User: A histidine sits right beside an arginine at the binding site of this target, a PAP2 family phosphatase protein from Streptomyces.

The target is: MSALRSIKWPYAVIAVLAVAAASYGVLRPQLPAAFAFTQQKKPGATARVKQSPPPTLFTDAAIADLGRQVAAQHKKADDLFAHWKAQHGTTRDDKAFAAWAAQQVPAPPSAKTRTAELHQVQQLAKTRTAAGKKAATWLELYGKQDIWKLYLHDQRELIPAAQGKTEKAQLKSALTLAKTISDQLAARDKQPAPFVLDPTLRPDKHLKPGAKGPYSYPSRHAARAAAAVTVLSSFVPHRAQDYEWMQDEVVYSRVYMAGHVPSDILAGTLLGDLIGDYERAVSGS

The starting minibinder is: MKDKIRFSFEDFSSELYDLRITDYTLSENKYPDGDYYDYTIESDNYVVSFFAYRNADGSFDDGRVKHAIIRRRGGSTFFPPDAIVEELE

How do they meet?

Model: Binder strands and loops lie across a largely helical surface that includes the target's H238 and R239. The structures and binding effects are all computed, so they may be mistaken. Each round alters the template, the best binder so far.

User: What comes of E to N at position 42, I to T at 69 and R to L at 73?

Model: The variant is inferior by the score. Binder strand residue I69 lies against target Y151, R239 and D242, whereas the smaller threonine only grazes the last two. L73 cannot keep arginine's salt bridge to target D60, and N42 loses a faint contact. Any of these could matter.

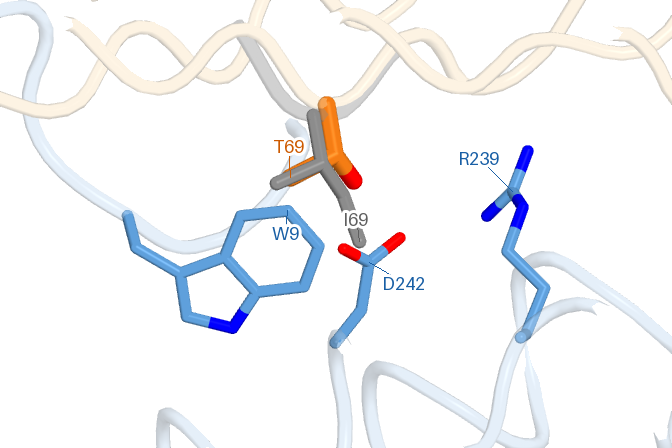
I to T at 69 near target W9, R239 and D242, with the old side chain gray, the new orange and target residues blue. Each close-up shows one of several predicted models, with close polar atoms joined by dashes; only those that persist from model to model count as bonds in the text.

User: And N to G at position 29, G to P at 75 and F to Y at 79?

Model: They are predicted to impair binding, and the binder cannot be placed reliably. In the template, N29 hydrogen-bonds to target H238, G75 pairs with target L57's backbone, and F79 rests on target P54, I147 and Y151. Which change is responsible is unclear.

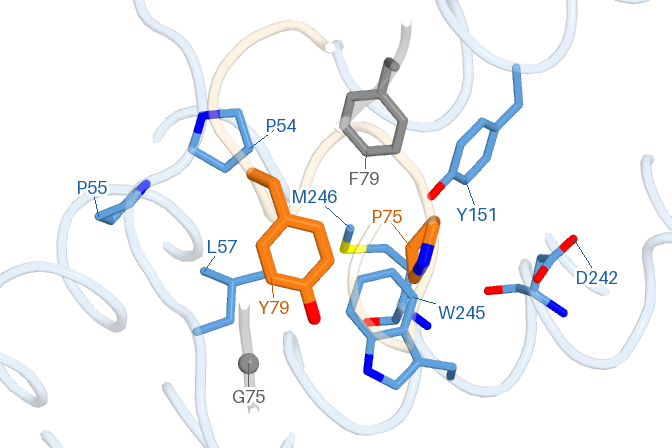
F to Y at 79 and G to P at 75, overlaid on the earlier pose near target P54, L57 and Y151.

User: What about F to W at position 12, N to A at 29 and T to R at 40?

Model: This design is far superior by the score and becomes the template. The larger ring at loop position 12 extends from target K50 to V49, P53 and L150. Strand residue R40 hydrogen-bonds to target Q241 and forms a salt bridge with D242, both new contacts. A29 still touches target H238, which now hydrogen-bonds to binder D38 instead. The changes share the credit.

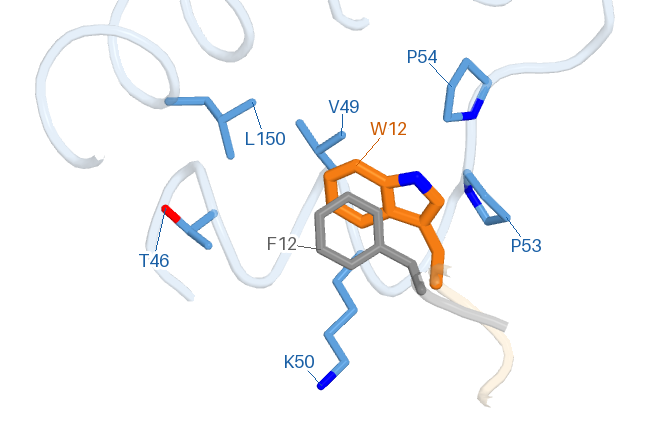
F to W at 12, with target V49, K50, P53 and L150.

User: Suppose we make only R to E at position 40?

Model: That is predicted to impair binding greatly, leaving no dependable placement. Glutamate probably puts a repelling negative charge beside target D242, where arginine supplies a complementary one.

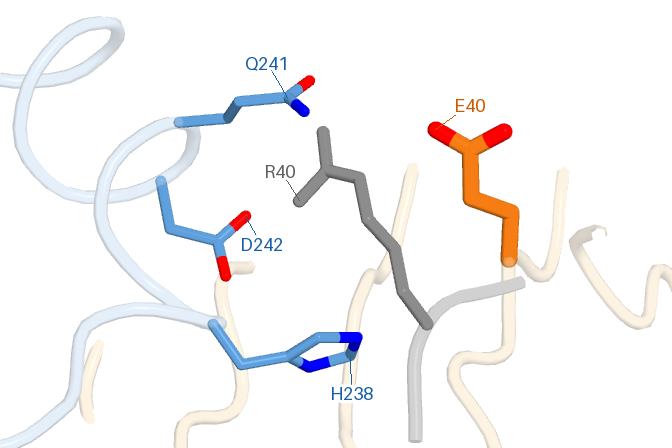
R to E at 40, overlaid on the earlier pose with target H238, Q241 and D242.

User: How does S to T at position 76 fare?

Model: It is far inferior by the score. Either loop residue only brushes target T56, but the binder moves, losing contacts from its W12, A29 and Y31 to target K50, H238 and Q155, respectively. Threonine's branching may strain the loop, though local contacts offer no explanation.

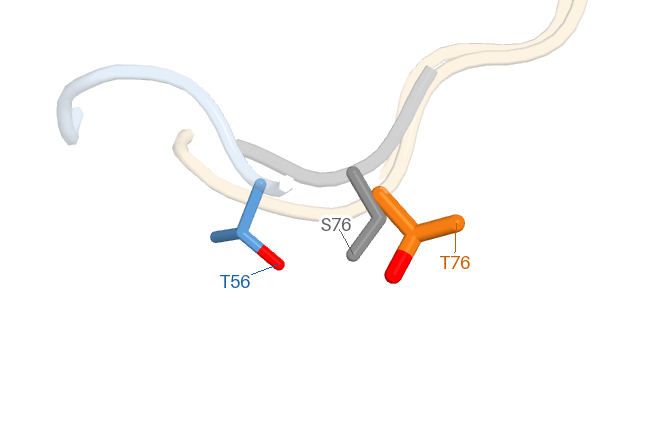
S to T at 76 beside target T56.

User: And H to F at position 67 with T to S at 77?

Model: A large impairment of binding is predicted. The nonpolar F67 stays against target D154 but lacks histidine's hydrogen bonds to it and E157, possibly a poor fit for this polar patch. S77 keeps threonine's contact with target W245, but cannot be cleared of blame.

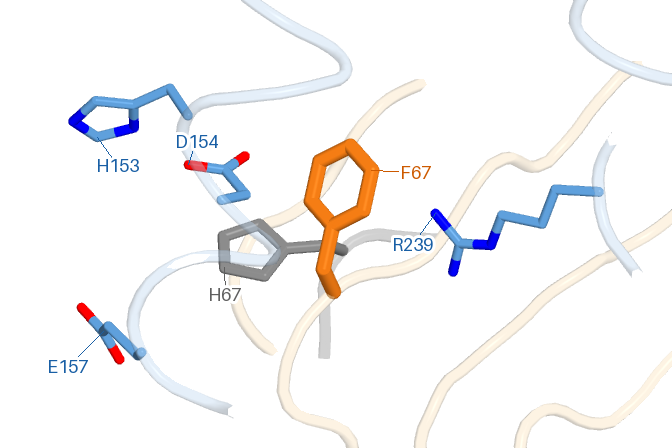
H to F at 67, with target H153, D154, E157 and R239.

User: What about S to R at position 27, D to N at 33 and R to G at 71?

Model: By the score, the result is far inferior, and its placement is uncertain. Glycine removes the side chain that bridges to target D60 and leans on W245, a plausible cost. The other changes could disturb contacts with target H238 and Q163.

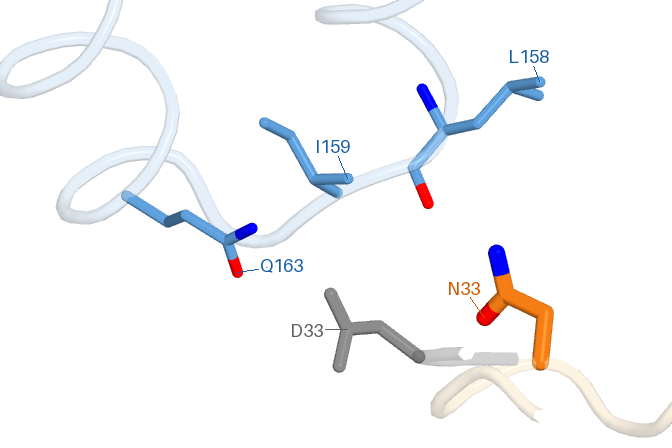
D to N at 33, overlaid on the earlier pose with target L158, I159 and Q163.

User: What follows from H to N at position 67 and G to P at 75?

Model: The pair is predicted to improve binding and is carried forward. N67 hydrogen-bonds to target Y151's backbone and touches H153, so histidine's bonds to the acids appear dispensable. As the binder resettles, its S76 takes over backbone pairing with target L57 and its F78 reaches target P54, although R73 loses its salt bridge. Neither change is isolated, but proline at 75, which failed in other company, is evidently tolerable.

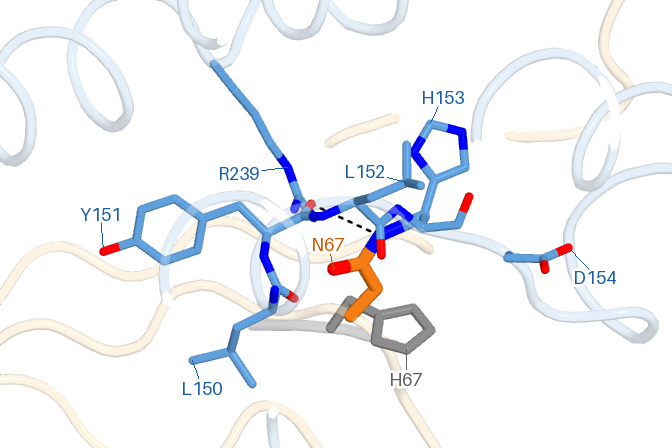
H to N at 67 in the new pose, with target Y151, H153, D154 and R239.

User: And S to V at position 8, S to E at 49 and P to I at 81?

Model: They are far inferior by the score, with no trustworthy arrangement. Binder S49 hydrogen-bonds to target D242, so glutamate there may be repelled. Binder P81's contact with target L150 is also at stake, while S8 has no lasting contact.

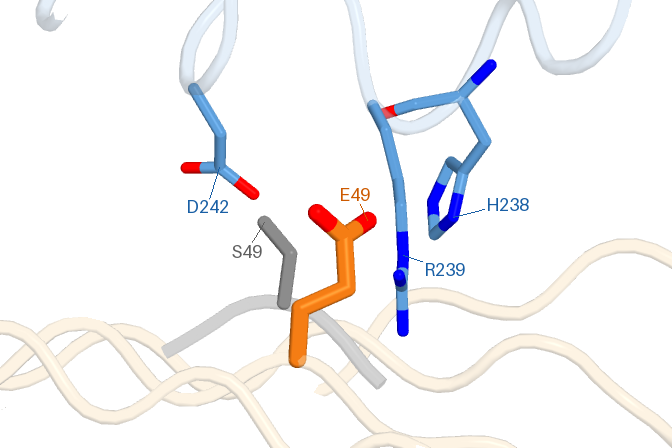
S to E at 49, with target H238, R239 and D242.

User: What of S to T at position 27 and E to T at 28?

Model: Binding is predicted to be greatly impaired. Both strand positions lose touch with target H238, including S27's hydrogen bond, and binder D38 loses its backbone bond to that histidine. This suggests the arrangement around it matters.

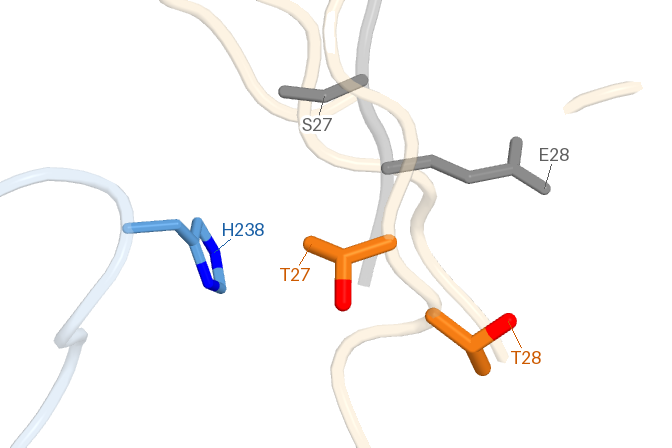
S to T at 27 and E to T at 28 in the new pose, near target H238.

User: How about S to W at position 49, F to D at 51 and D to E at 82?

Model: The score rates this far inferior. W49 touches more of the target but gives up the hydrogen bond to D242. Binder D51 gains a salt bridge to target R239 while losing phenylalanine's contacts with H153 and V236; charge may be a poor substitute for nonpolar coverage. Position 82 stays out of contact.

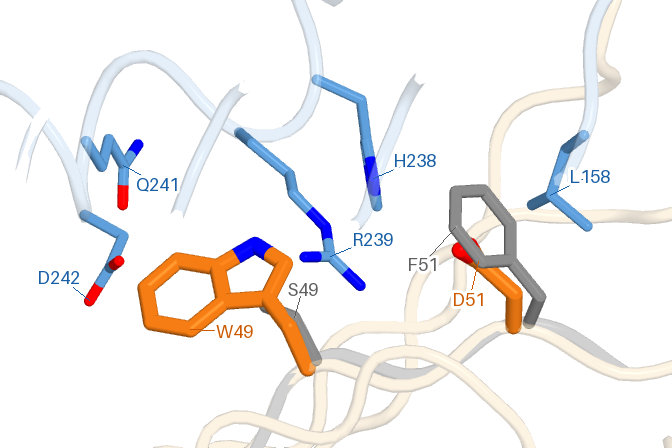
F to D at 51 and S to W at 49 in the new pose, with target L158, R239 and D242.

User: And R to V at position 64 with T to S at 77?

Model: These are predicted to impair binding severely. Position 64 makes no stable contact and 77 only faint ones, yet binder W12 comes away from target V49, K50 and P53. The local contacts do not explain that movement.

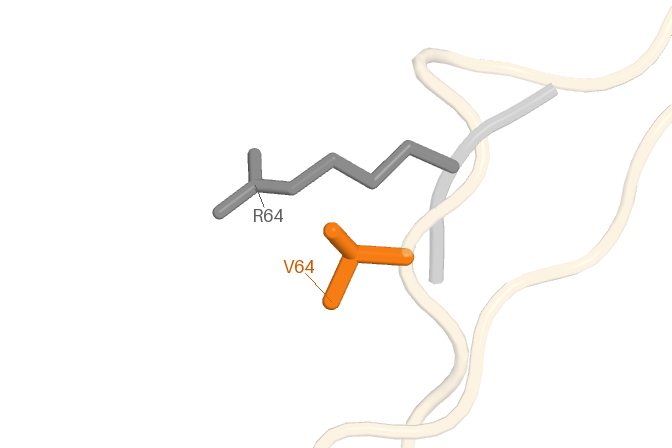
R to V at 64 in the new pose, with no target residue close enough to draw.

User: What does G to T at position 34 do?

Model: It is superior by the score and joins the template. Glycine makes no lasting contact, whereas threonine rests against target I159, plausibly through its methyl group. In the same binder loop, Y31 and P32 settle against target Q155 and P237.

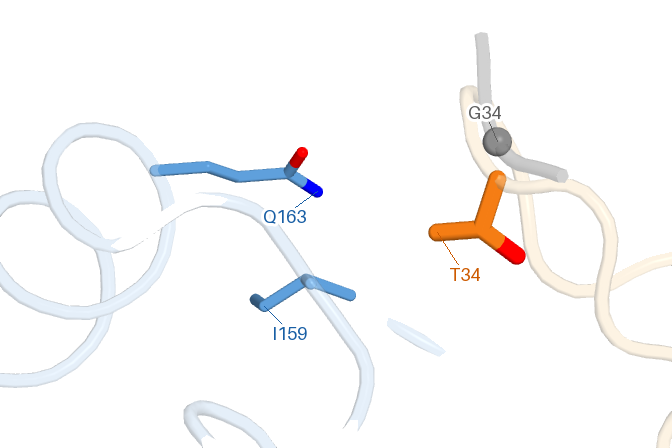
G to T at 34, with target I159 and Q163.

User: And D to G at position 33 with P to I at 80?

Model: Predicted binding is essentially unchanged, so the template stays. I80 newly meets target L150 and Y151, and position 33 remains marginal. Binder N67, I69 and P75 each lose a contact, perhaps offsetting the gains.

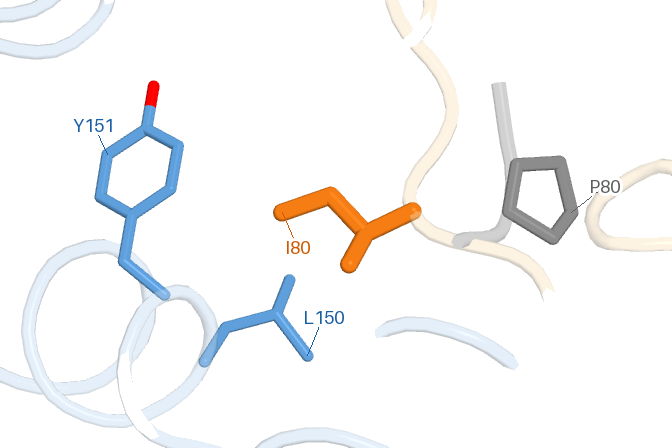
P to I at 80, with target L150 and Y151.

User: What about E to T at position 28, R to K at 72 and A to T at 83?

Model: The combination is far inferior by the score. Position 28 still skims target H238 and the others stay clear, so direct contacts explain little. The binder repositions, separating its D38, I69 and P75 from target V236, Y243 and F58, respectively.

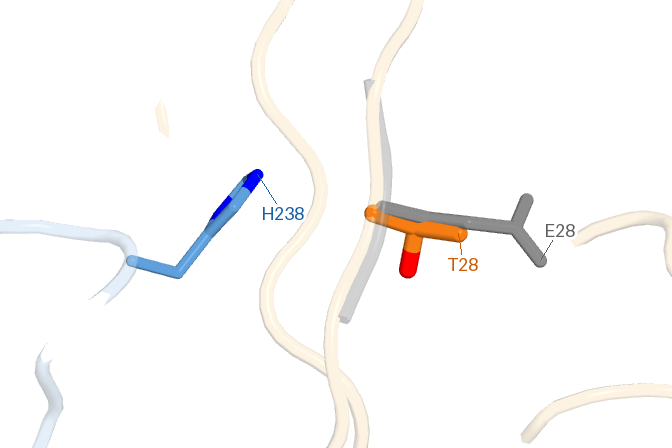
E to T at 28 in the new pose, near target H238.

User: And Y to F at position 39?

Model: It is predicted to impair binding substantially. A faint contact with target H238 disappears, as does binder S76's hydrogen bond to target W245. The missing hydroxyl may support the binder's own structure, but the contacts cannot establish that.

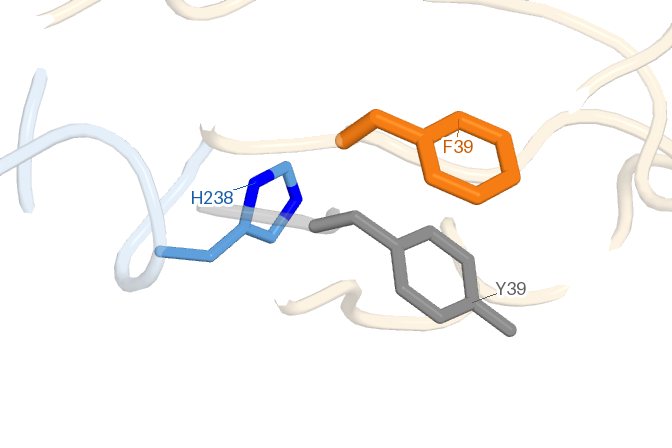
Y to F at 39 near target H238.

User: Which design comes out best?

Model: The template carrying W12, A29, T34, R40, N67 and P75 is far superior to the start by the score, with a confidently modelled interface.

Its sequence is: MKDKIRFSFEDWSSELYDLRITDYTLSEAKYPDTDYYDYRIESDNYVVSFFAYRNADGSFDDGRVKNAIIRRRGPSTFFPPDAIVEELE

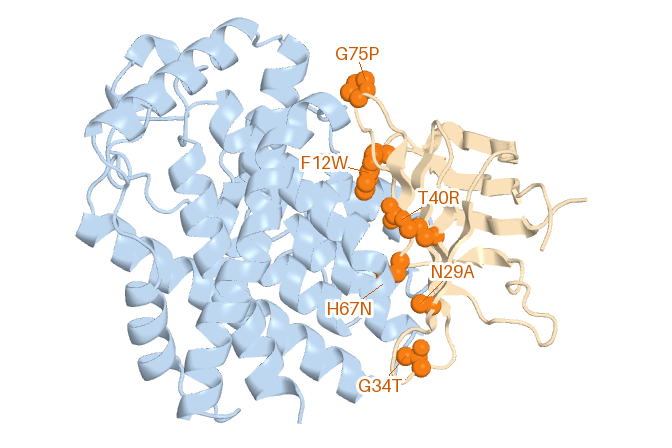
The final complex, with the target pale blue, the binder pale orange and side chains differing from the start as orange spheres.

User: What does this target want from a binder?

Model: The predictions favor a polar center: binder S27 and D38 hydrogen-bonding to target H238, D38 pairing with target R239, and positive R40 and small, polar S49 meeting target D242. Binder K66 and R71 complement target E157 and D60, while compact, polar N67 sits by target D154.

Around this, they favor nonpolar coverage: binder W12 on target V49 and P53, F51 on L158 and V236, I69 on Y151 and Y243, and T34 on I159. The binder loop from P75 to F78 follows the target backbone at L57 and sets a ring against W138 and W245.

They disfavor glutamate at binder position 40, threonine at 76 and phenylalanine at 39, each tested alone. Less certainly, since these come in combinations, avoid acids at 49 and 51, phenylalanine at 67, and stripping the side chain from 71.